# Designing a minibinder against a STAS/SEC14 domain protein

The target is a STAS/SEC14 domain-containing protein from Flavobacteriaceae.

Target sequence: MTIKNSSILNNTHHHYKTNLGDVFFFDHYFIAEFKEGLDIDYSSFEEIHGLIKKHYGNSPFAFIANRINSYSIVLPDAARFNTTFPNCKAYAIIAYSAITEKIYQIENHFFHFNRQIFSNIHEAIIWVESSLHPKK

Starting binder sequence: NRIDGLKRFKDKELVKQAIERAEIAEEFIKRYPHQVLKNIFVRMIEGDKDIKLIIIVFDKLISLYKDIEEEAKKLQ

The predicted pose of the binder on its target:
Amino acid sequence: MTIKNSSILNNTHHHYKTNLGDVFFFDHYFIAEFKEGLDIDYSSFEEIHGLIKKHYGNSPFAFIANRINSYSIVLPDAARFNTTFPNCKAYAIIAYSAITEKIYQIENHFFHFNRQIFSNIHEAIIWVESSLHPKK
Amino acid sequence: NRIDGLKRFKDKELVKQAIERAEIAEEFIKRYPHQVLKNIFVRMIEGDKDIKLIIIVFDKLISLYKDIEEEAKKLQ
């Protein structure tokens, strides 16, 4: 399900059409719907890195990748992502196919973030909010 | 060829294992074109990651391709 058909857009947010696709920034997390066929590397993430700094600075935040399109990440670059975003407290993947789920499992060997996979936007948001506000 | 780039690693037994898996994965890539899986394969060969991790990724790609192949046979 694309976020544009979701009631989550009734909440206050900022929408950007970036080089990688549509990105929606909420108070403490952002949702990305990246373009079909990308092979995302560290340098291509520069625009979104700037938006993360603008919205969150050094504050805790979460990232939700709504994978409505098929794309890859240049996995050798994961080490750079891991060190660049120590304040990313949750990285949710919303997957709509078994292939995307298997790709997520491969990615887990490279990314060291707190990562989880979901089949819908609602469950992903609940999880990232829980992760940002852990019980005492 | 691209796979021969794996010879840059020092552990020759692991290089042999990686090459064997890469050759299998490449045959699957030719038979079942999928741009995202191909990208993962190419970036593993060209990247500077630990060769043991490369072998793990190749094994996972082969397993995924075998699942794709099995599903294709059920539709016959």

All structures and binding outcomes described here are predicted by computation, not measured in a laboratory.

Problem 1. What happens when the starting binder changes methionine 44 to alanine, isoleucine 56 to phenylalanine and leucine 64 to phenylalanine? Solution. The candidate scores far below the start, which remains the running best. Ala44 loses the methionine's packing against target Pro76 and Phe110. Phe56 still meets target His109, and Phe64 adds target Ala98 and Ile99 to the existing Lys102 contact. The missing hydrophobic packing is a plausible cause, but the three effects cannot be separated.

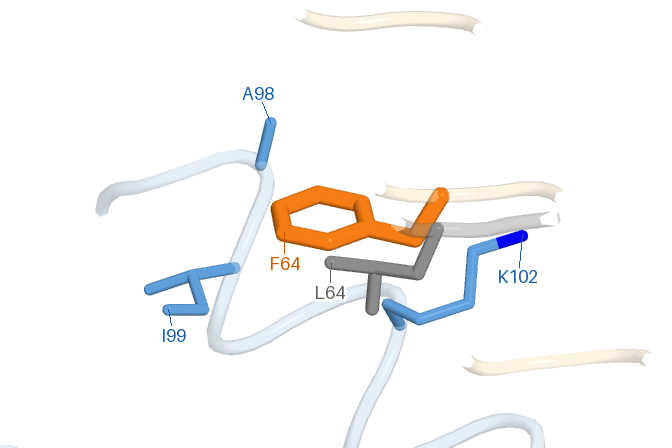
Leucine 64 to phenylalanine beside target Ala98, Ile99 and Lys102, with the old side chain gray, the new one orange and target residues blue. Here and below, any dashes link polar atoms that lie close in one sampled model; some don't hold up in repeat predictions, and the text doesn't count them.

Problem 2. How does the binder respond to changing valine 36 to proline in helix 3? Solution. The modelled interface improves greatly, and this becomes the running best. Pro36 keeps the valine's contacts with the target loop at Ser70, Tyr71 and Ser72 but gives up target Ile103. Binder Leu64 gains target Ile99, while binder Met44 loses target Pro76. Proline restricts the backbone, so it may steady this part of the helix against the loop.

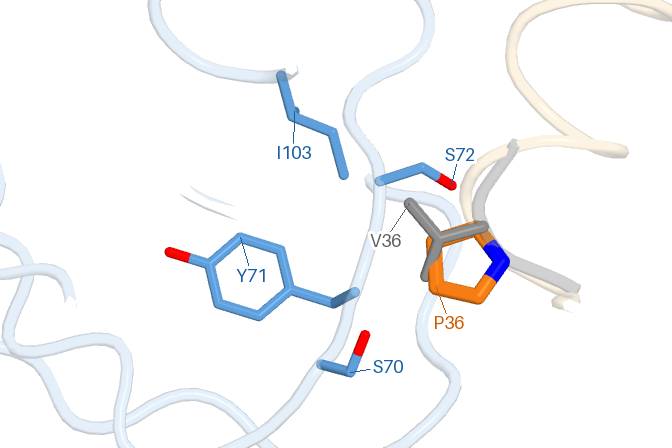
Valine 36 to proline, with target Ser70, Tyr71, Ser72 and Ile103.

Problem 3. What follows from changing binder glycine 47 to serine, leucine 64 to glycine and aspartate 67 to proline? Solution. The candidate comes out behind in the prediction and is dropped. Binder Ser47 and Met44 now rest against target Pro76. However, Gly64 loses target Ile99 and only grazes target Lys102, and Pro67 loses the aspartate's faint contact with that lysine. Glycine and proline may also destabilize helix 4, though neither is tested alone.

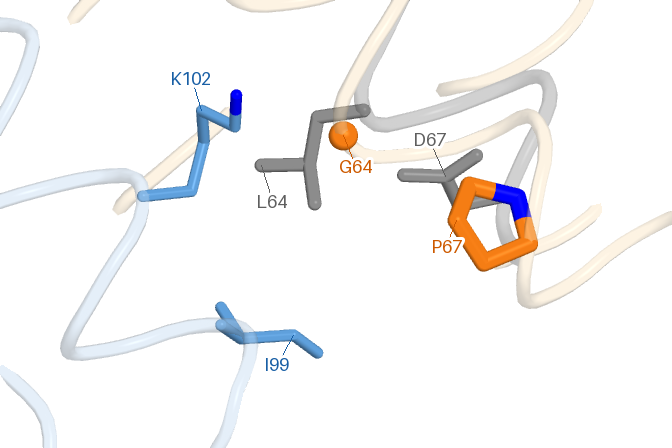
Leucine 64 to glycine and aspartate 67 to proline, with target Ile99 and Lys102.

Problem 4. How does changing arginine 43 to glutamine, in binder helix 3, affect the design? Solution. It scores about level with the running best, so arginine stays. The salt bridge to target Asp39 becomes a hydrogen bond, and packing against target Val74 persists. Gln43 also hydrogen bonds to the backbone of target Ile73 and Leu75, while binder Ile40 reaches that leucine. These additions may compensate for the lost charge pairing.

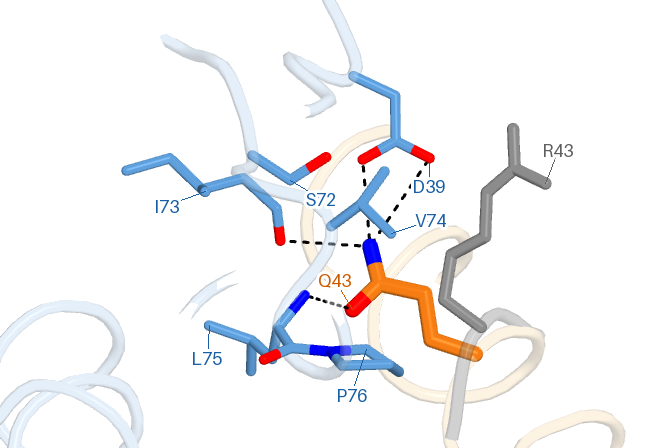
Arginine 43 to glutamine, with target Asp39, Ile73, Val74 and Leu75.

Problem 5. What is the effect of changing isoleucine 40 to glutamate in binder helix 3? Solution. The change is expected to reduce affinity sharply and is not kept. Ile40 lies against target Ile103, whereas the glutamate candidate cannot be placed reliably on the target. A likely reason is the cost of taking a charged group out of water and setting it against a hydrocarbon side chain.

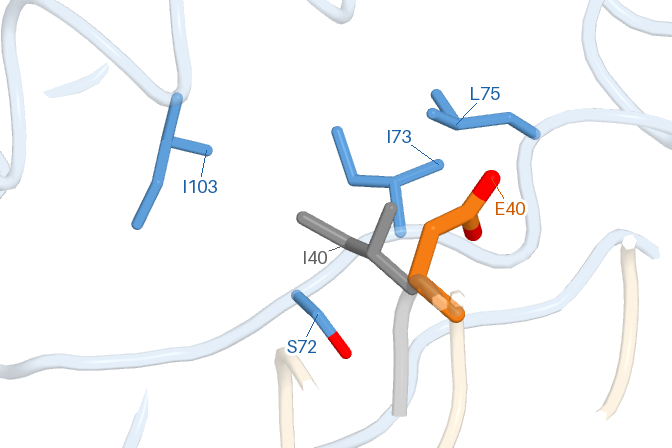
Isoleucine 40 to glutamate, with target Ser72, Ile73, Leu75 and Ile103.

Problem 6. Where does changing leucine 64 to isoleucine, in binder helix 4, leave the design? Solution. It scores above the running best and replaces it. Leu64 touches target Ile99 and Lys102, while Ile64 keeps only the lysine, and binder Ile56 loses target His109. These contacts do not explain the gain. Isoleucine is the same size as leucine but branches nearer the backbone, a shape that may fit better here.

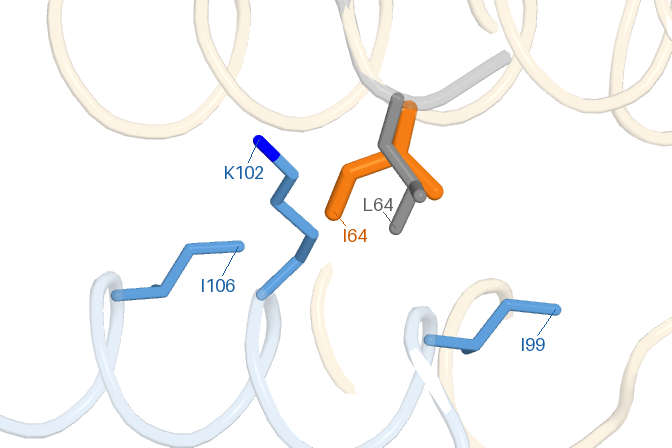
Leucine 64 to isoleucine, with target Ile99, Lys102 and Ile106.

Problem 7. How does the binder fare on changing proline 36 to leucine, leucine 53 to tryptophan and lysine 60 to glutamine? Solution. The modelled interface deteriorates greatly, and the running best stands. Leu36 keeps the target loop contacts and adds target Ile103, while Trp53 trades target Phe110 for His109. Gln60 retains target Ile106 and hydrogen bonds to that histidine. Losing proline's rigidity or the packing on target Phe110 could be responsible, but this candidate isolates neither.

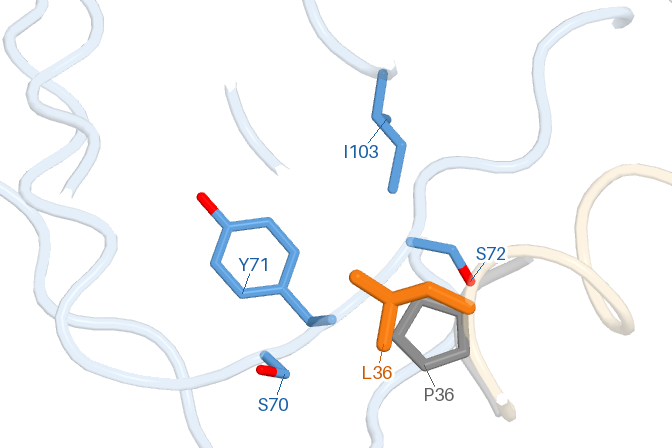
Proline 36 to leucine, with target Ser70, Tyr71, Ser72 and Ile103.

Problem 8. What does changing binder lysine 60 to glutamine do by itself? Solution. The prediction is essentially unchanged, and the candidate is not adopted. Lysine lies against target Ile106 and His109; glutamine keeps the first contact and hydrogen bonds to the histidine, which binder Ile56 also regains. This even exchange suggests that the loss in candidate 7 involves position 36, position 53 or both.

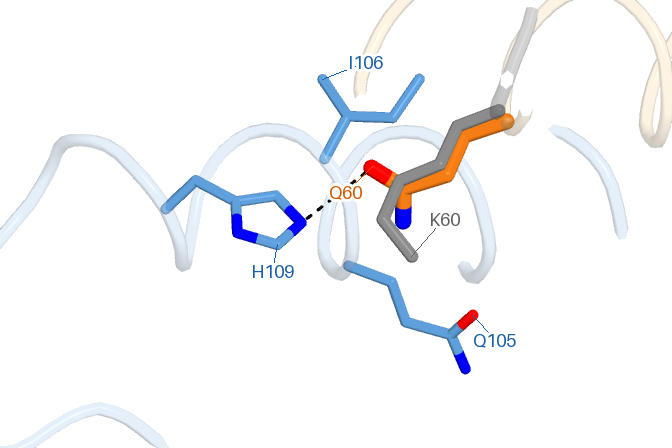
Lysine 60 to glutamine, with target Gln105, Ile106 and His109.

Problem 9. What comes of changing glutamate 27 to serine in binder helix 2? Solution. The candidate roughly ties with the running best, which keeps its glutamate. Neither side chain makes lasting contact with the target, although binder Ile56 picks up target His109. The charge at position 27 appears to matter little to the modelled interface.

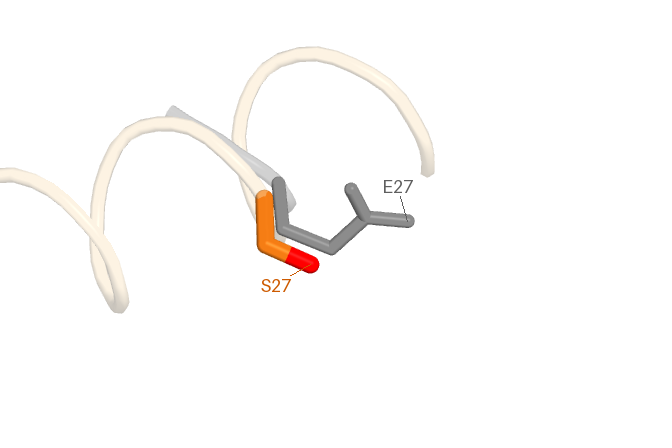
Glutamate 27 to serine, with no target residue near enough to draw.

Problem 10. How does changing arginine 8 to lysine, in binder helix 1, affect the prediction? Solution. Expected affinity stays about the same, and arginine is retained. Both residues are positively charged and neither engages the target, which probably explains the indifference.

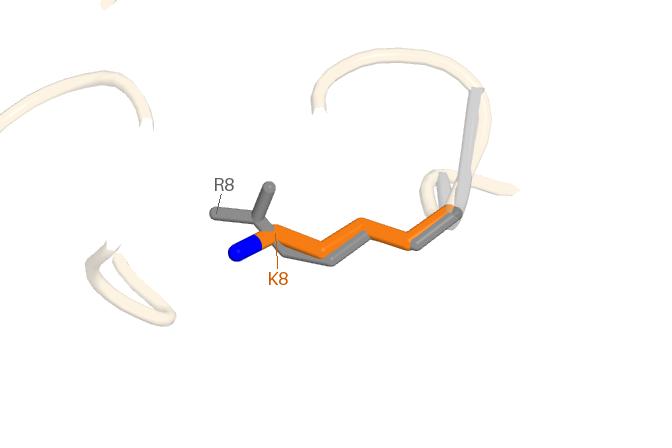
Arginine 8 to lysine, with no target residue close enough to show.

Problem 11. What results from changing binder phenylalanine 9 to histidine, histidine 34 to asparagine and lysine 60 to leucine? Solution. The candidate comes out far behind in the prediction and is discarded. Position 9 stays off the interface, Asn34 loses target Ile99, and Leu60 keeps target Ile106 but swaps His109 for Gln105. The binder shifts, forming hydrogen bonds from its Asn39 to target Asp39 and from its Ser63 to target Lys102, while its Pro36 leaves target Ser70, Tyr71 and Ser72. That departure may outweigh the new bonds, but it cannot be traced to one change.

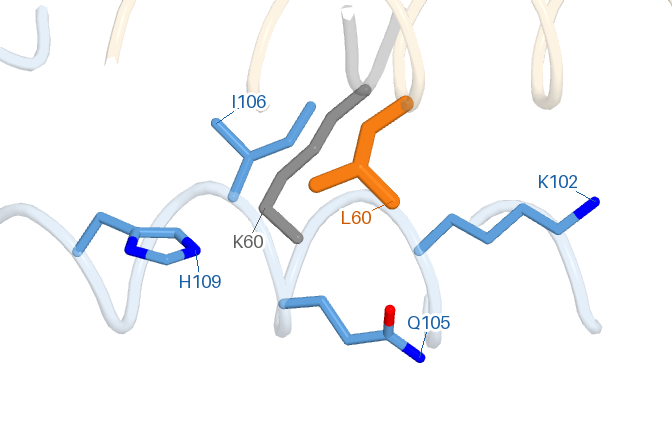
Lysine 60 to leucine, with target Lys102, Gln105, Ile106 and His109.

Problem 12. How does the binder respond to changing proline 36 to glycine, lysine 60 to tyrosine and isoleucine 64 to aspartate? Solution. It scores far below the running best, and the changes are dropped. The original residues meet the target's Ser70 to Ser72 loop and its helical Lys102, Ile106 and His109, but the candidate has no dependable bound arrangement. Added flexibility, aromatic bulk and a charge replacing a hydrophobic side chain could each contribute.

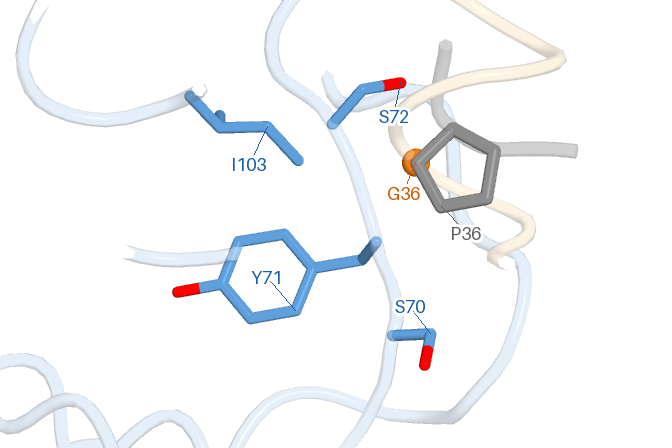
Proline 36 to glycine, with target Ser70, Tyr71, Ser72 and Ile103.

Problem 13. What happens on changing valine 57 to glutamate, leucine 61 to serine and isoleucine 64 to serine, all in binder helix 4? Solution. Together they are expected to reduce affinity greatly, so none is kept. In the running best, Val57 meets target Ile106 and Phe110, Leu61 meets the same isoleucine, and Ile64 meets target Lys102. The candidate's placement is too uncertain to assign contacts. Making this whole face polar probably removes the hydrophobic match between the helices, though each position's share is unknown.

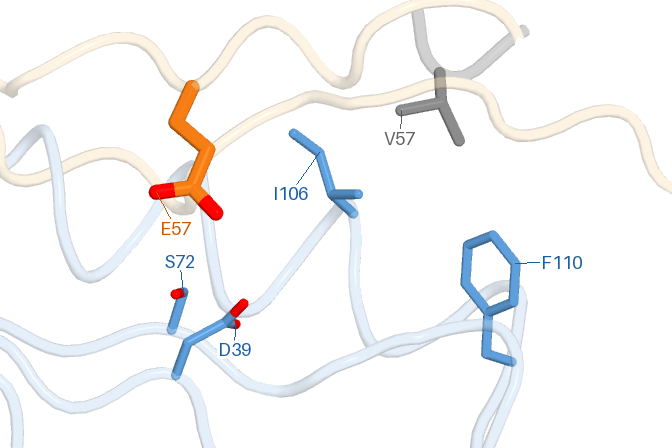
Valine 57 to glutamate, overlaid on the earlier design's pose, with target Asp39, Ser72, Ile106 and Phe110.

Problem 14. Where does changing binder arginine 43 to isoleucine leave the design? Solution. The modelled interface deteriorates sharply, and arginine stays. Ile43 keeps target Val74 and adds target Pro76, but the salt bridge to target Asp39 disappears, and binder Leu61 loses target Ile106. Since uncharged glutamine is tolerated in candidate 4, the need here seems to be for a long hydrogen bond donor, with positive charge optional.

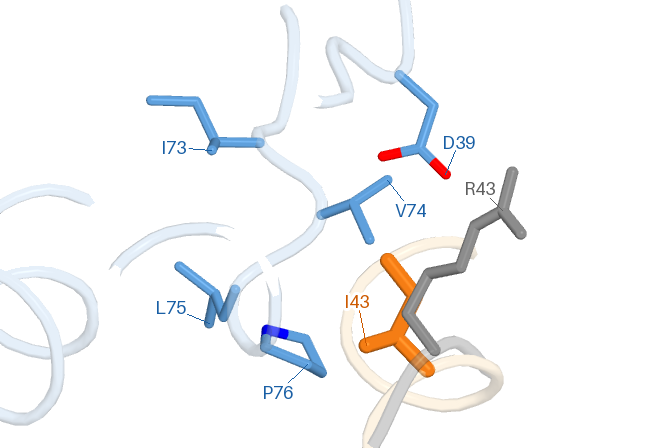
Arginine 43 to isoleucine, with target Asp39, Val74 and Pro76.

Problem 15. What is the effect of changing binder histidine 34 to tyrosine, leucine 37 to isoleucine and aspartate 67 to lysine? Solution. The candidate scores below the running best and is set aside. Tyr34 keeps target Ile99 and hydrogen bonds to target Ser70, while Ile37 touches target Ile99 as well as Ile103. However, Lys67 loses the aspartate's light contact with target Lys102, binder Pro36 loses target Ser72, and binder Ile68 loses target Ile99. Repulsion between the lysines or disturbed packing could account for this combined result.

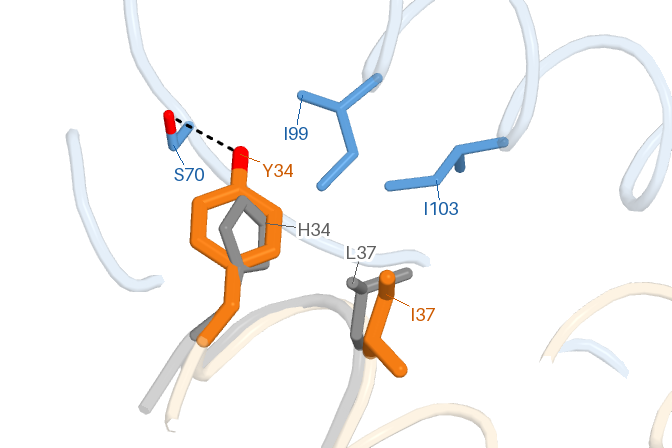
Histidine 34 to tyrosine and leucine 37 to isoleucine, with target Ser70, Ile99 and Ile103.

Problem 16. What follows from changing binder alanine 25 to isoleucine, aspartate 48 to glutamate and lysine 60 to glutamine? Solution. The candidate comes out ahead in the prediction and becomes the running best. Position 25 remains off the interface. Glu48 now brushes target Pro76 and Phe110, which binder Lys49 releases. Gln60 again hydrogen bonds to target His109, and binder Ile56 rests against that histidine. Because the glutamine alone is neutral in candidate 8, the gain presumably needs at least one of the other changes, but the contacts do not show which.

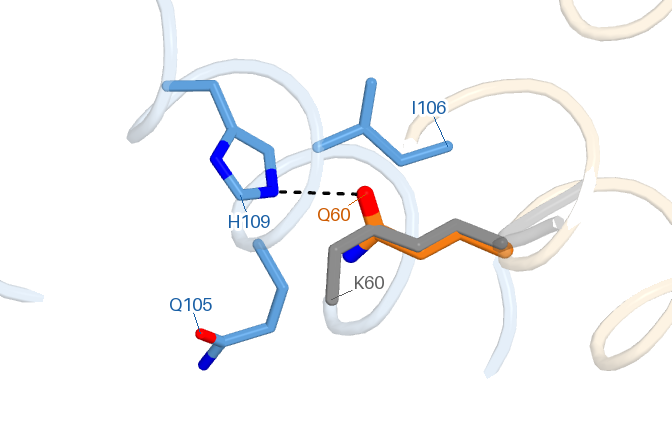
Lysine 60 to glutamine, with target Gln105, Ile106 and His109.

Problem 17. How does the design fare on changing isoleucine 29 to glutamine in binder helix 2? Solution. It scores on a par with the running best, and isoleucine remains. Neither residue has a persistent target contact, so the added polarity appears to leave the interface undisturbed.

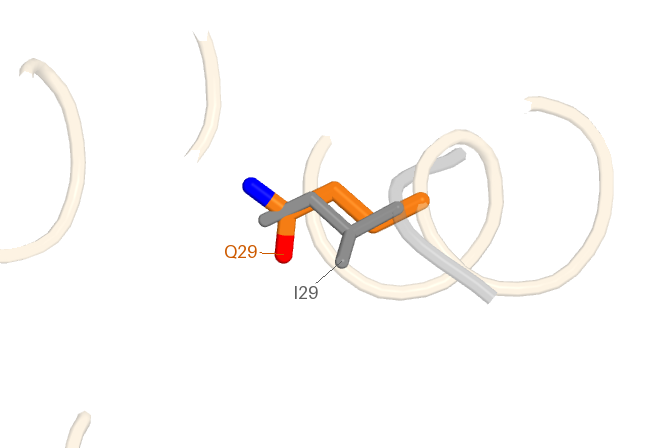
Isoleucine 29 to glutamine, with no target residue near enough to draw.

Problem 18. What comes of changing glycine 47 to isoleucine in binder helix 3? Solution. Predicted affinity is about unchanged, and glycine stays. Gly47 only skims target Pro76, whereas Ile47 settles against it. The added hydrophobic contact may be too peripheral to matter.

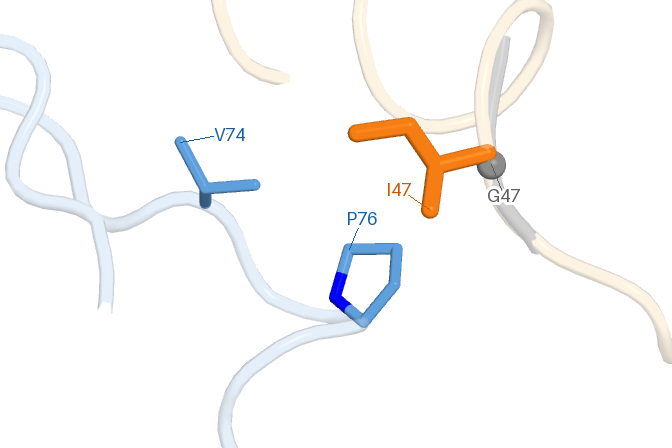
Glycine 47 to isoleucine, with target Val74 and Pro76.

The best design overall is candidate 16, which scores far above the start and has a confidently predicted interface. It carries alanine 25 to isoleucine, valine 36 to proline, aspartate 48 to glutamate, lysine 60 to glutamine and leucine 64 to isoleucine.

Final binder sequence: NRIDGLKRFKDKELVKQAIERAEIIEEFIKRYPHQPLKNIFVRMIEGEKDIKLIIIVFDQLISIYKDIEEEAKKLQ

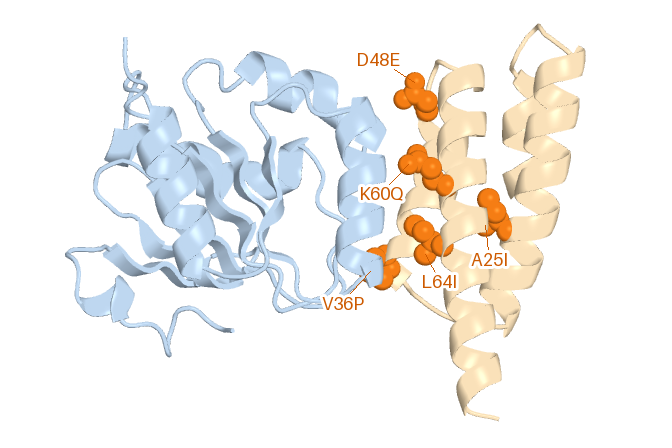
The final complex, with the target pale blue, the binder pale orange and side chains that differ from the start as orange spheres.

Against the target's loops, the predictions favor a rigid residue and polar partners. Proline at binder position 36, facing target Ser70 and Tyr71, gives the largest gain. Binder Asn39 hydrogen bonds to target Ser72, and position 43 suits arginine or glutamine, either of which can pair with target Asp39.

Against the target's helices, the predictions favor mostly hydrophobic side chains. Binder Leu37 and Ile40 cover target Ile103, binder Met44 spans target Pro76 and Phe110, and binder Leu53, Val57 and Leu61 line the target's Ile106 and Phe110 patch. Of these, only position 40 is tested alone. Isoleucine is preferred to leucine at 64, beside target Lys102, and either lysine or glutamine serves at 60, beside target His109. The final model also places binder His34 and Ile68 against target Ile99, binder Ile56 against target His109, and binder Asp67 in a salt bridge with target Lys102.

The predictions argue against glutamate at binder position 40 and isoleucine at 43. Less directly, the combined changes warn against shrinking Met44, replacing Pro36, making the hydrophobic face of helix 4 polar, or putting glycine and proline within that helix. Extra contacts alone do not ensure higher predicted affinity.